Nanobody substitutions against a Bc2l-C N-terminal domain-containing protein

The target, a Bc2l-C N-terminal domain-containing protein from Pseudomonadota: MATVFASIDPHALPLQTSSQNYVDIPGLALNISEFSNSPGLTALITLNVPAPYASGNNFPGGNFIITTNLGEQLAFGVFTYSNKSPEAYGRMPLTLIAGYSLASNVSIIKAQWSNIRGSTVHIDSYAAISAVIQNGNLV

The starting nanobody, numbered sequentially along its chain: QVQLQESGGGLVQPGGSLRLSCAASGSISSIDYAGWYRQAPGKQREPVAISLGGGDTNYAEPVKGRFTISRDNAQNKVYLQMNSLKPEDTAVYYCWLYDSDTAKKSWGQGTQVTVSS

The two are predicted to dock like this:
Amino acid sequence: MATVFASIDPHALPLQTSSQNYVDIPGLALNISEFSNSPGLTALITLNVPAPYASGNNFPGGNFIITTNLGEQLAFGVFTYSNKSPEAYGRMPLTLIAGYSLASNVSIIKAQWSNIRGSTVHIDSYAAISAVIQNGNLV
Amino acid sequence: QVQLQESGGGLVQPGGSLRLSCAASGSISSIDYAGWYRQAPGKQREPVAISLGGGDTNYAEPVKGRFTISRDNAQNKVYLQMNSLKPEDTAVYYCWLYDSDTAKKSWGQGTQVTVSS
Repeated sequence: MATVFASIDPHALPLQTSSQNYVDIPGLALNISEFSNSPGLTALITLNVPAPYASGNNFPGGNFIITTNLGEQLAFGVFTYSNKSPEAYGRMPLTLIAGYSLASNVSIIKAQWSNIRGSTVHIDSYAAISAVIQNGNLV
Repeated sequence: QVQLQESGGGLVQPGGSLRLSCAASGSISSIDYAGWYRQAPGKQREPVAISLGGGDTNYAEPVKGRFTISRDNAQNKVYLQMNSLKPEDTAVYYCWLYDSDTAKKSWGQGTQVTVSS
């Protein structure tokens, strides 16, 4: 059993995106190339974003995915505020979990994000992505 | 392997301007994420500016409104325009880039900026 882990530096500048297309979240990528083409191994992947928020004037929100360098989307999550123009932005914790068979030539598992309805999505605190590499299949 | 080289540092008087340049060479797949840190003598490195995917940027509070980060992906360059410089901006300035297709961050060697009368 092996573990790979990557996290955002909480002392770095806050991250944000106003992109409606998925873009990478800096620092939330796992190099798993040593496990590629490994039939019988699986990755249990966790993305944890404990304090994201979105700003905007049209029910702001954000999309989050786990994806691979082969373009495979493994998990999807979303939050949006029910207030059109929030005056204060509550933090909207999210966790995504995915299982992935390492029988392919995948080398990178990563997190991406995008906006909803013209908003700006923010991470200004801790966030991390991890994978546990283990024997067996996931259902 | 990616190599980064900063240039454009030097000595300026308070209120002056400098434009730092960071040239990236080697095997680069993408420069979607890049930034600048600085380190004053006897202090820890601190972030200055970040350029994010989709054209978004962010700045440390002491430099907001005075510094502008930009990049030229066609030339693999990152810039820091520094206006209204103050003595407290004196530091070695380091550029960095992050390639999410390899999960690797690369740092430059630094360029000295000195703001003094």

All structures and binding effects here are computed predictions, not experimental findings.

Round 1 makes the substitutions L52->W and D56->R in the binder's CDR2. L52 rests against target L15 and Q16, while D56 touches target T17 and hydrogen-bonds to the S18 backbone. Does this variant lose predicted affinity? Yes, so the starting design remains the reference. No reliable pose emerges, leaving the new contacts unknown. Both side chains grow and one reverses charge, which may disturb the fit along this stretch.

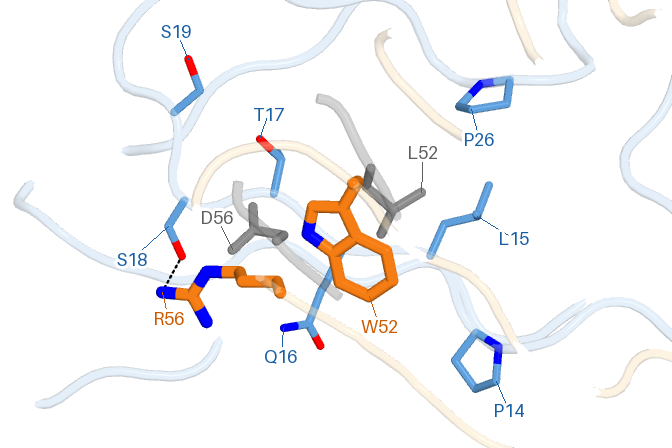
L52->W and D56->R near target L15 to S18, with old side chains gray, new ones orange and target residues blue. Throughout, dashed lines are the polar contacts of just the one model drawn; the text follows the consensus of the predictions, so the two can differ.

Round 2 tries S100->T and A103->Q in CDR3, where S100 hydrogen-bonds to target D24 and A103 touches target A29. Does predicted binding improve on the reference? No, it declines, and the placement is uncertain. Threonine keeps a hydroxyl but adds a branch, and glutamine is much longer than alanine, so either might crowd the loop.

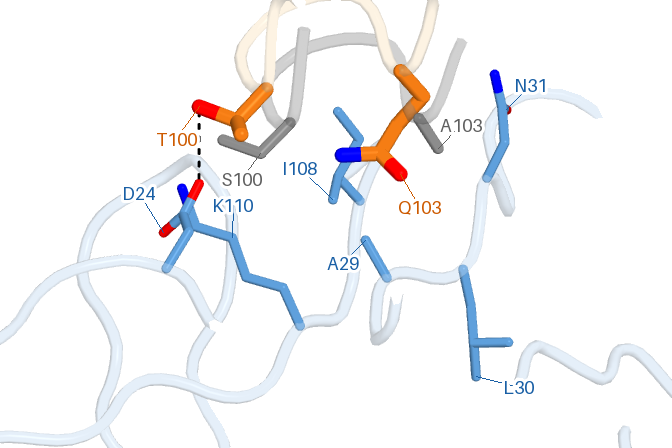
S100->T and A103->Q near target D24, A29 and K110.

Round 3 combines D56->S with Y98->G. Binder D56 meets target T17 and S18, and Y98 in CDR3 lies against target P26 and G27. Is the predicted effect on affinity enhancing, neutral or detrimental? Detrimental, with no dependable pose. Aromatic rings stack well on proline, and glycine leaves nothing to cover P26, a plausible cost alongside the lost carboxylate.

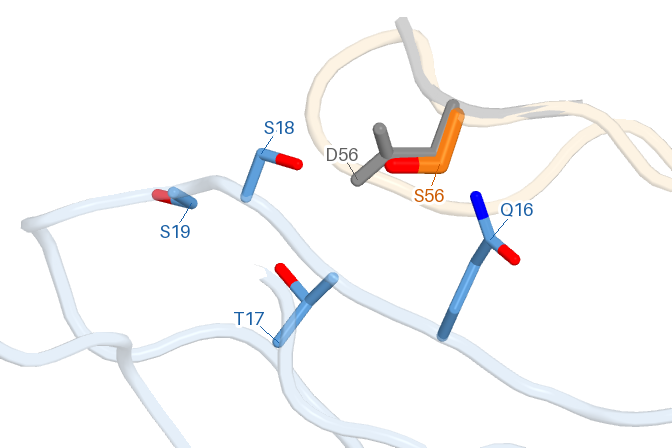
D56->S, overlaid on the earlier pose, near target Q16 to S19.

Round 4 brings N58->S and D101->K. In CDR2, N58 hydrogen-bonds to the target P14 backbone; in CDR3, D101 forms a salt bridge with target K110 but also sits near the like-charged target D24. Is affinity predicted to fall? Yes, and the binder finds no convincing position. Lysine could suit D24 yet repel K110, while serine may be too short to reach P14.

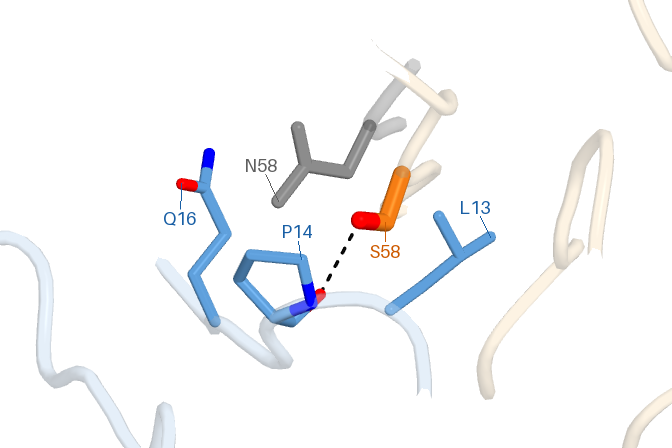
N58->S near target L13, P14 and Q16.

Round 5 tests D56->Y with Y98->A, replacing the binder's contacts with target T17 and S18 and with P26 and G27. Is modelled binding better than the reference's? No, it is worse, and the pose is unresolved. Alanine, like glycine, probably covers too little of P26, though losing the aspartate could also matter.

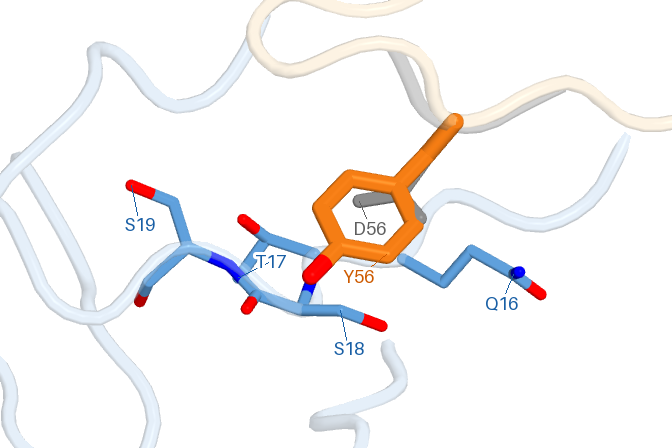
D56->Y, overlaid on the earlier pose, near target Q16 to S19.

Round 6 makes Y33->N and Y98->S. Y33 in CDR1 touches target D24 and P26 and hydrogen-bonds to the D24 backbone, while binder Y98 also covers P26. How should the predicted effect be classed? As detrimental, without a trustworthy pose. Small polar side chains probably cannot replace the broad surface that two rings offer the proline.

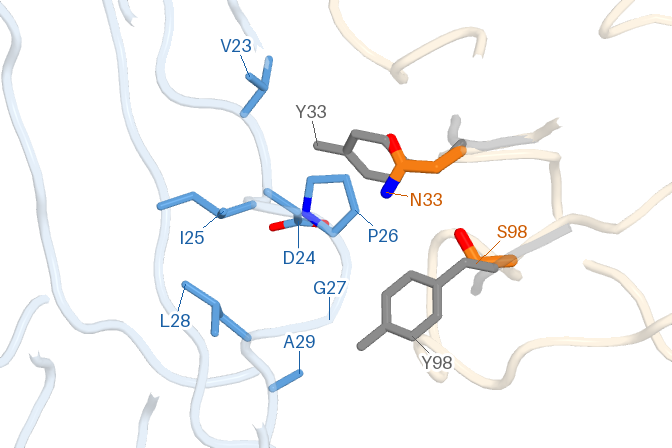
Y33->N and Y98->S, overlaid on the earlier pose, near target D24, P26 and G27.

Round 7 pairs D56->Y with N58->R, at the CDR2 residues that hydrogen-bond to the target backbone at S18 and P14. Does the variant lose computed affinity? Yes, and its placement is unclear. Backbone groups need precisely positioned partners, which the original residues may supply better. Every replacement at binder position 56 has fared worse, but always alongside another substitution.

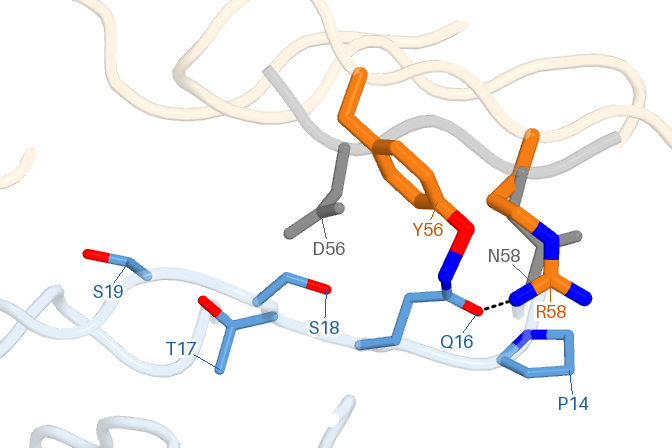
D56->Y and N58->R near target P14, T17 and S18.

Round 8 tries Y33->F and Y59->W. Binder Y33 hydrogen-bonds to the target D24 backbone and touches P26, whereas Y59 in CDR2 only grazes target L13. Is binding expected to beat the reference? No, it weakens, with no settled pose. Phenylalanine keeps the ring but lacks the hydroxyl, so the hydrogen bond may matter, although the larger tryptophan could equally be responsible.

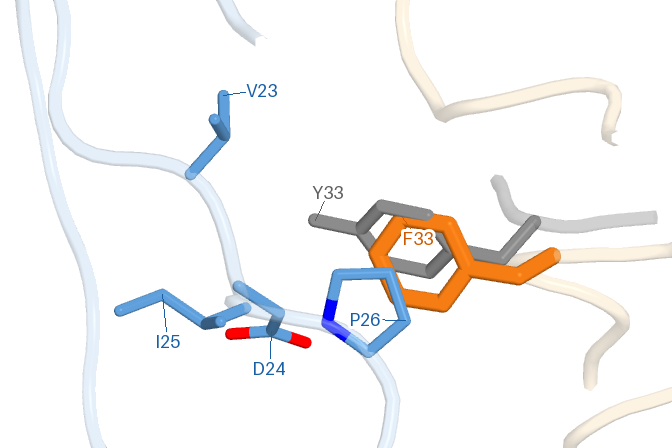
Y33->F near target V23 to P26.

Round 9 introduces Y98->K and T102->V in CDR3. Y98 covers target P26 and G27, and the T102 backbone hydrogen-bonds to target N31. Is the modelled effect favorable, neutral or detrimental? Detrimental, and no pose can be trusted. Valine can still offer a backbone bond, so exchanging a flat ring for a flexible, charged lysine seems the likelier cause.

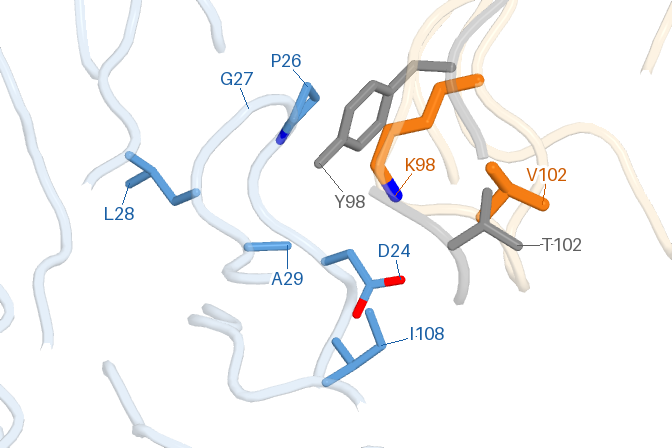
Y98->K and T102->V, overlaid on the earlier pose, near target P26, G27 and A29.

Round 10 makes Y59->F and S100->Y, altering the binder's faint contact with target L13 and its hydrogen bond to target D24. Is predicted affinity lost? Yes, and the arrangement of the complex is uncertain. Tyrosine carries its hydroxyl much farther out than serine, possibly overshooting D24.

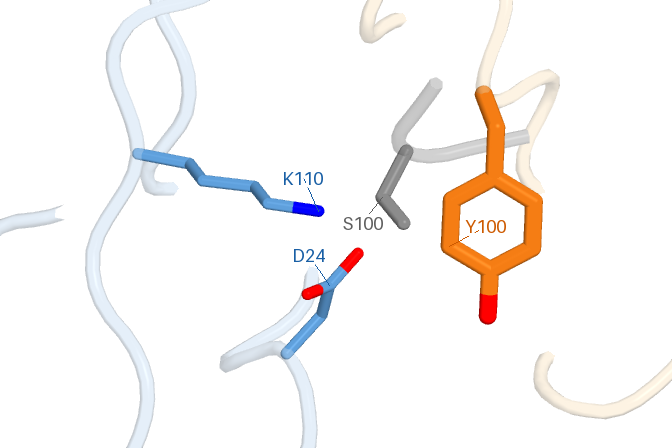
S100->Y near target D24 and K110.

Round 11 revisits those binder positions, beside target L13 and D24, with Y59->P and S100->E. Does computed binding improve over the reference? No, it declines, again without a reliable pose. Glutamate could repel D24, and proline could distort the binder's backbone. With threonine and tyrosine also faring worse at 100, size may matter as well as charge.

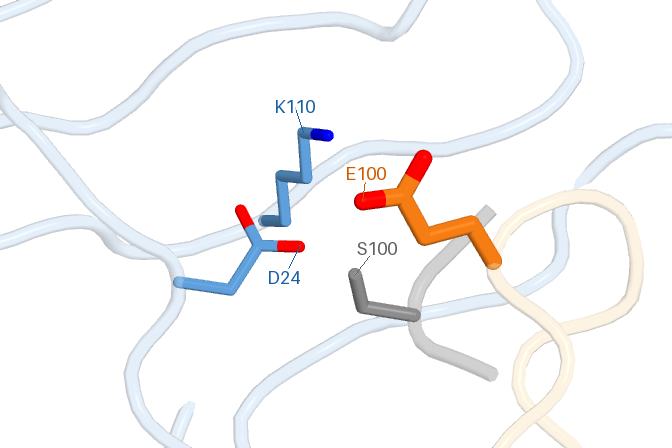
S100->E near target D24 and K110.

Round 12 tests S30->D and A34->G in CDR1, where neither residue makes steady contact with the target. Is the predicted effect enhancing, neutral or detrimental? Enhancing, and this variant becomes the reference. Neither new residue touches the target consistently, so contacts do not explain the gain. An indirect effect on loop shape is possible.

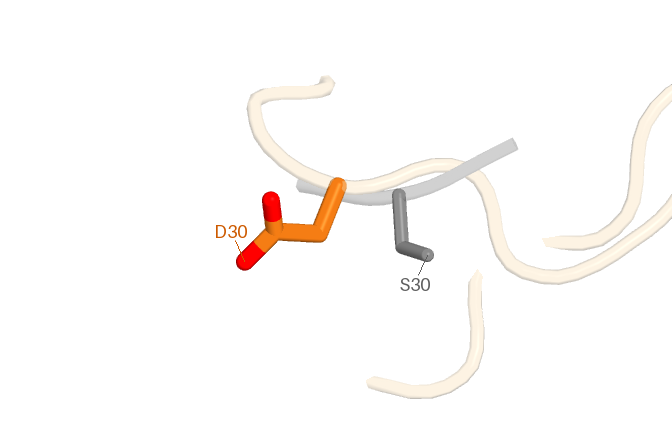
S30->D, with no target residue close enough to be drawn.

Round 13 adds D32->N and L52->F to that reference. D32 in CDR1 sits near the like-charged target D24, and binder L52 rests against target L15 and Q16. Does the variant lose predicted affinity? No, it gains a great deal and becomes the reference. N32 now touches target V23, and F52 keeps the contacts with L15 and Q16.

The pose also shifts. New hydrogen bonds join binder Y33 to target W113, binder D56 to target Q16 and binder Y98 to target D24. Binder D56 leaves target T17 and S18, and binder N58 loses its bond to target P14. Neutral asparagine likely relieves the repulsion, and phenylalanine may fill its site better than leucine, but their contributions cannot be separated.

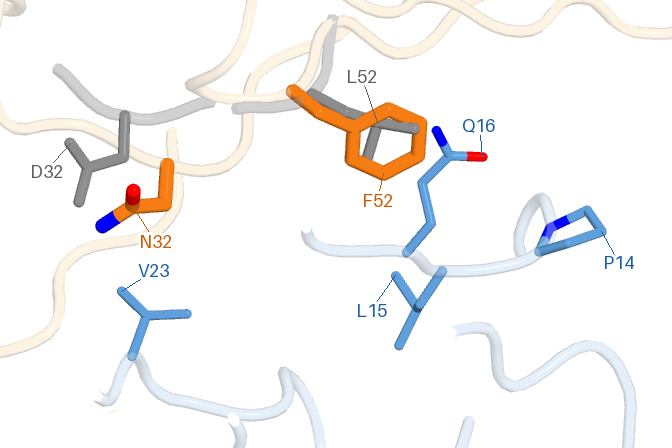
D32->N and L52->F near target L15, Q16 and V23, with the old binder overlaid on the new pose.

Round 14 makes F52->L and G54->E in CDR2. F52 lies against target L15 and Q16, while G54 has no steady contact. Is predicted binding better than the reference's? No, it is far worse, and neither substitution is kept. L52 still meets L15 and Q16, and E54 touches target V23 and hydrogen-bonds to target S19. Binder D56 returns to target T17 and S18, losing its bond to Q16. Binder N32 loses target V23, and binder Y33 its bond to target W113.

Several of the previous round's gains are thus undone. The smaller leucine may let the binder slip back, or glutamate may displace N32 from V23.

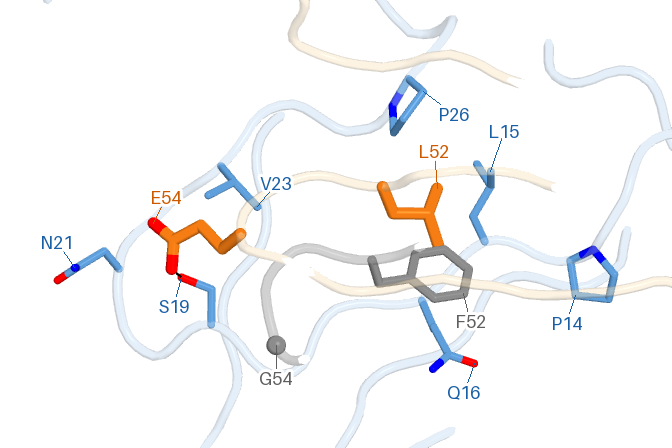
F52->L and G54->E near target L15, Q16, S19 and V23.

Round 15 tries Y98->N and S100->L. In the reference, binder Y98 touches target D24 and P26 and hydrogen-bonds to D24, while the binder's S100 backbone bonds to target K110. How should the predicted effect be classed? As strongly detrimental, with no credible pose. Asparagine probably cannot both cover P26 and reach D24, and leucine may crowd the loop.

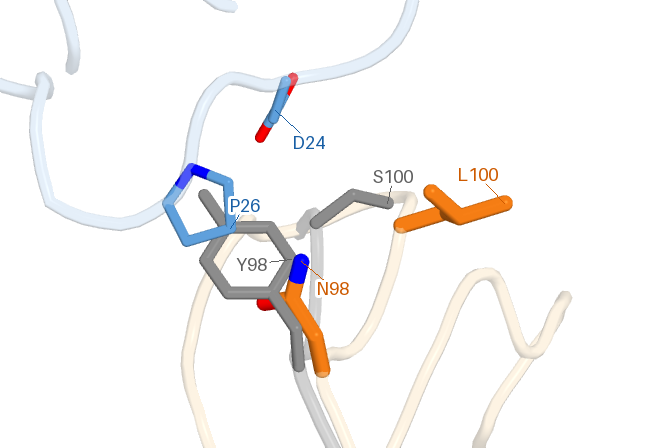
Y98->N and S100->L, overlaid on the earlier pose, near target D24 and P26.

The best design is therefore that of round 13, carrying S30->D, D32->N, A34->G and L52->F. It is predicted to bind far better than the start, and its interface is modelled with confidence.

Its sequence: QVQLQESGGGLVQPGGSLRLSCAASGSISDINYGGWYRQAPGKQREPVAISFGGGDTNYAEPVKGRFTISRDNAQNKVYLQMNSLKPEDTAVYYCWLYDSDTAKKSWGQGTQVTVSS

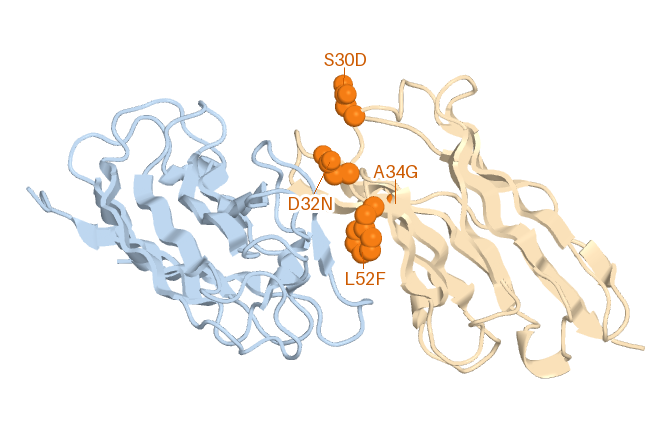
The final complex, with the target pale blue, the binder pale orange and side chains that differ from the start as orange spheres.

What does this target want from a binder? The predictions favor tyrosines at binder positions 33 and 98, with rings against target P26 and hydrogen bonds to D24 and, from 33, to W113. They favor neutral asparagine at 32 beside target V23, phenylalanine at 52 against target L15 and Q16, and aspartate at 56 bonding to Q16. Binder P47 and I50 supply nonpolar contact with target L13. Small residues appear to suit 100 and 103, next to target K110 and I108 respectively.

The predictions disfavor losing either tyrosine, replacing D56, enlarging S100 or placing negative charge at 32 near target D24. Because every substitution was tested in a pair, these single-position preferences remain inferences.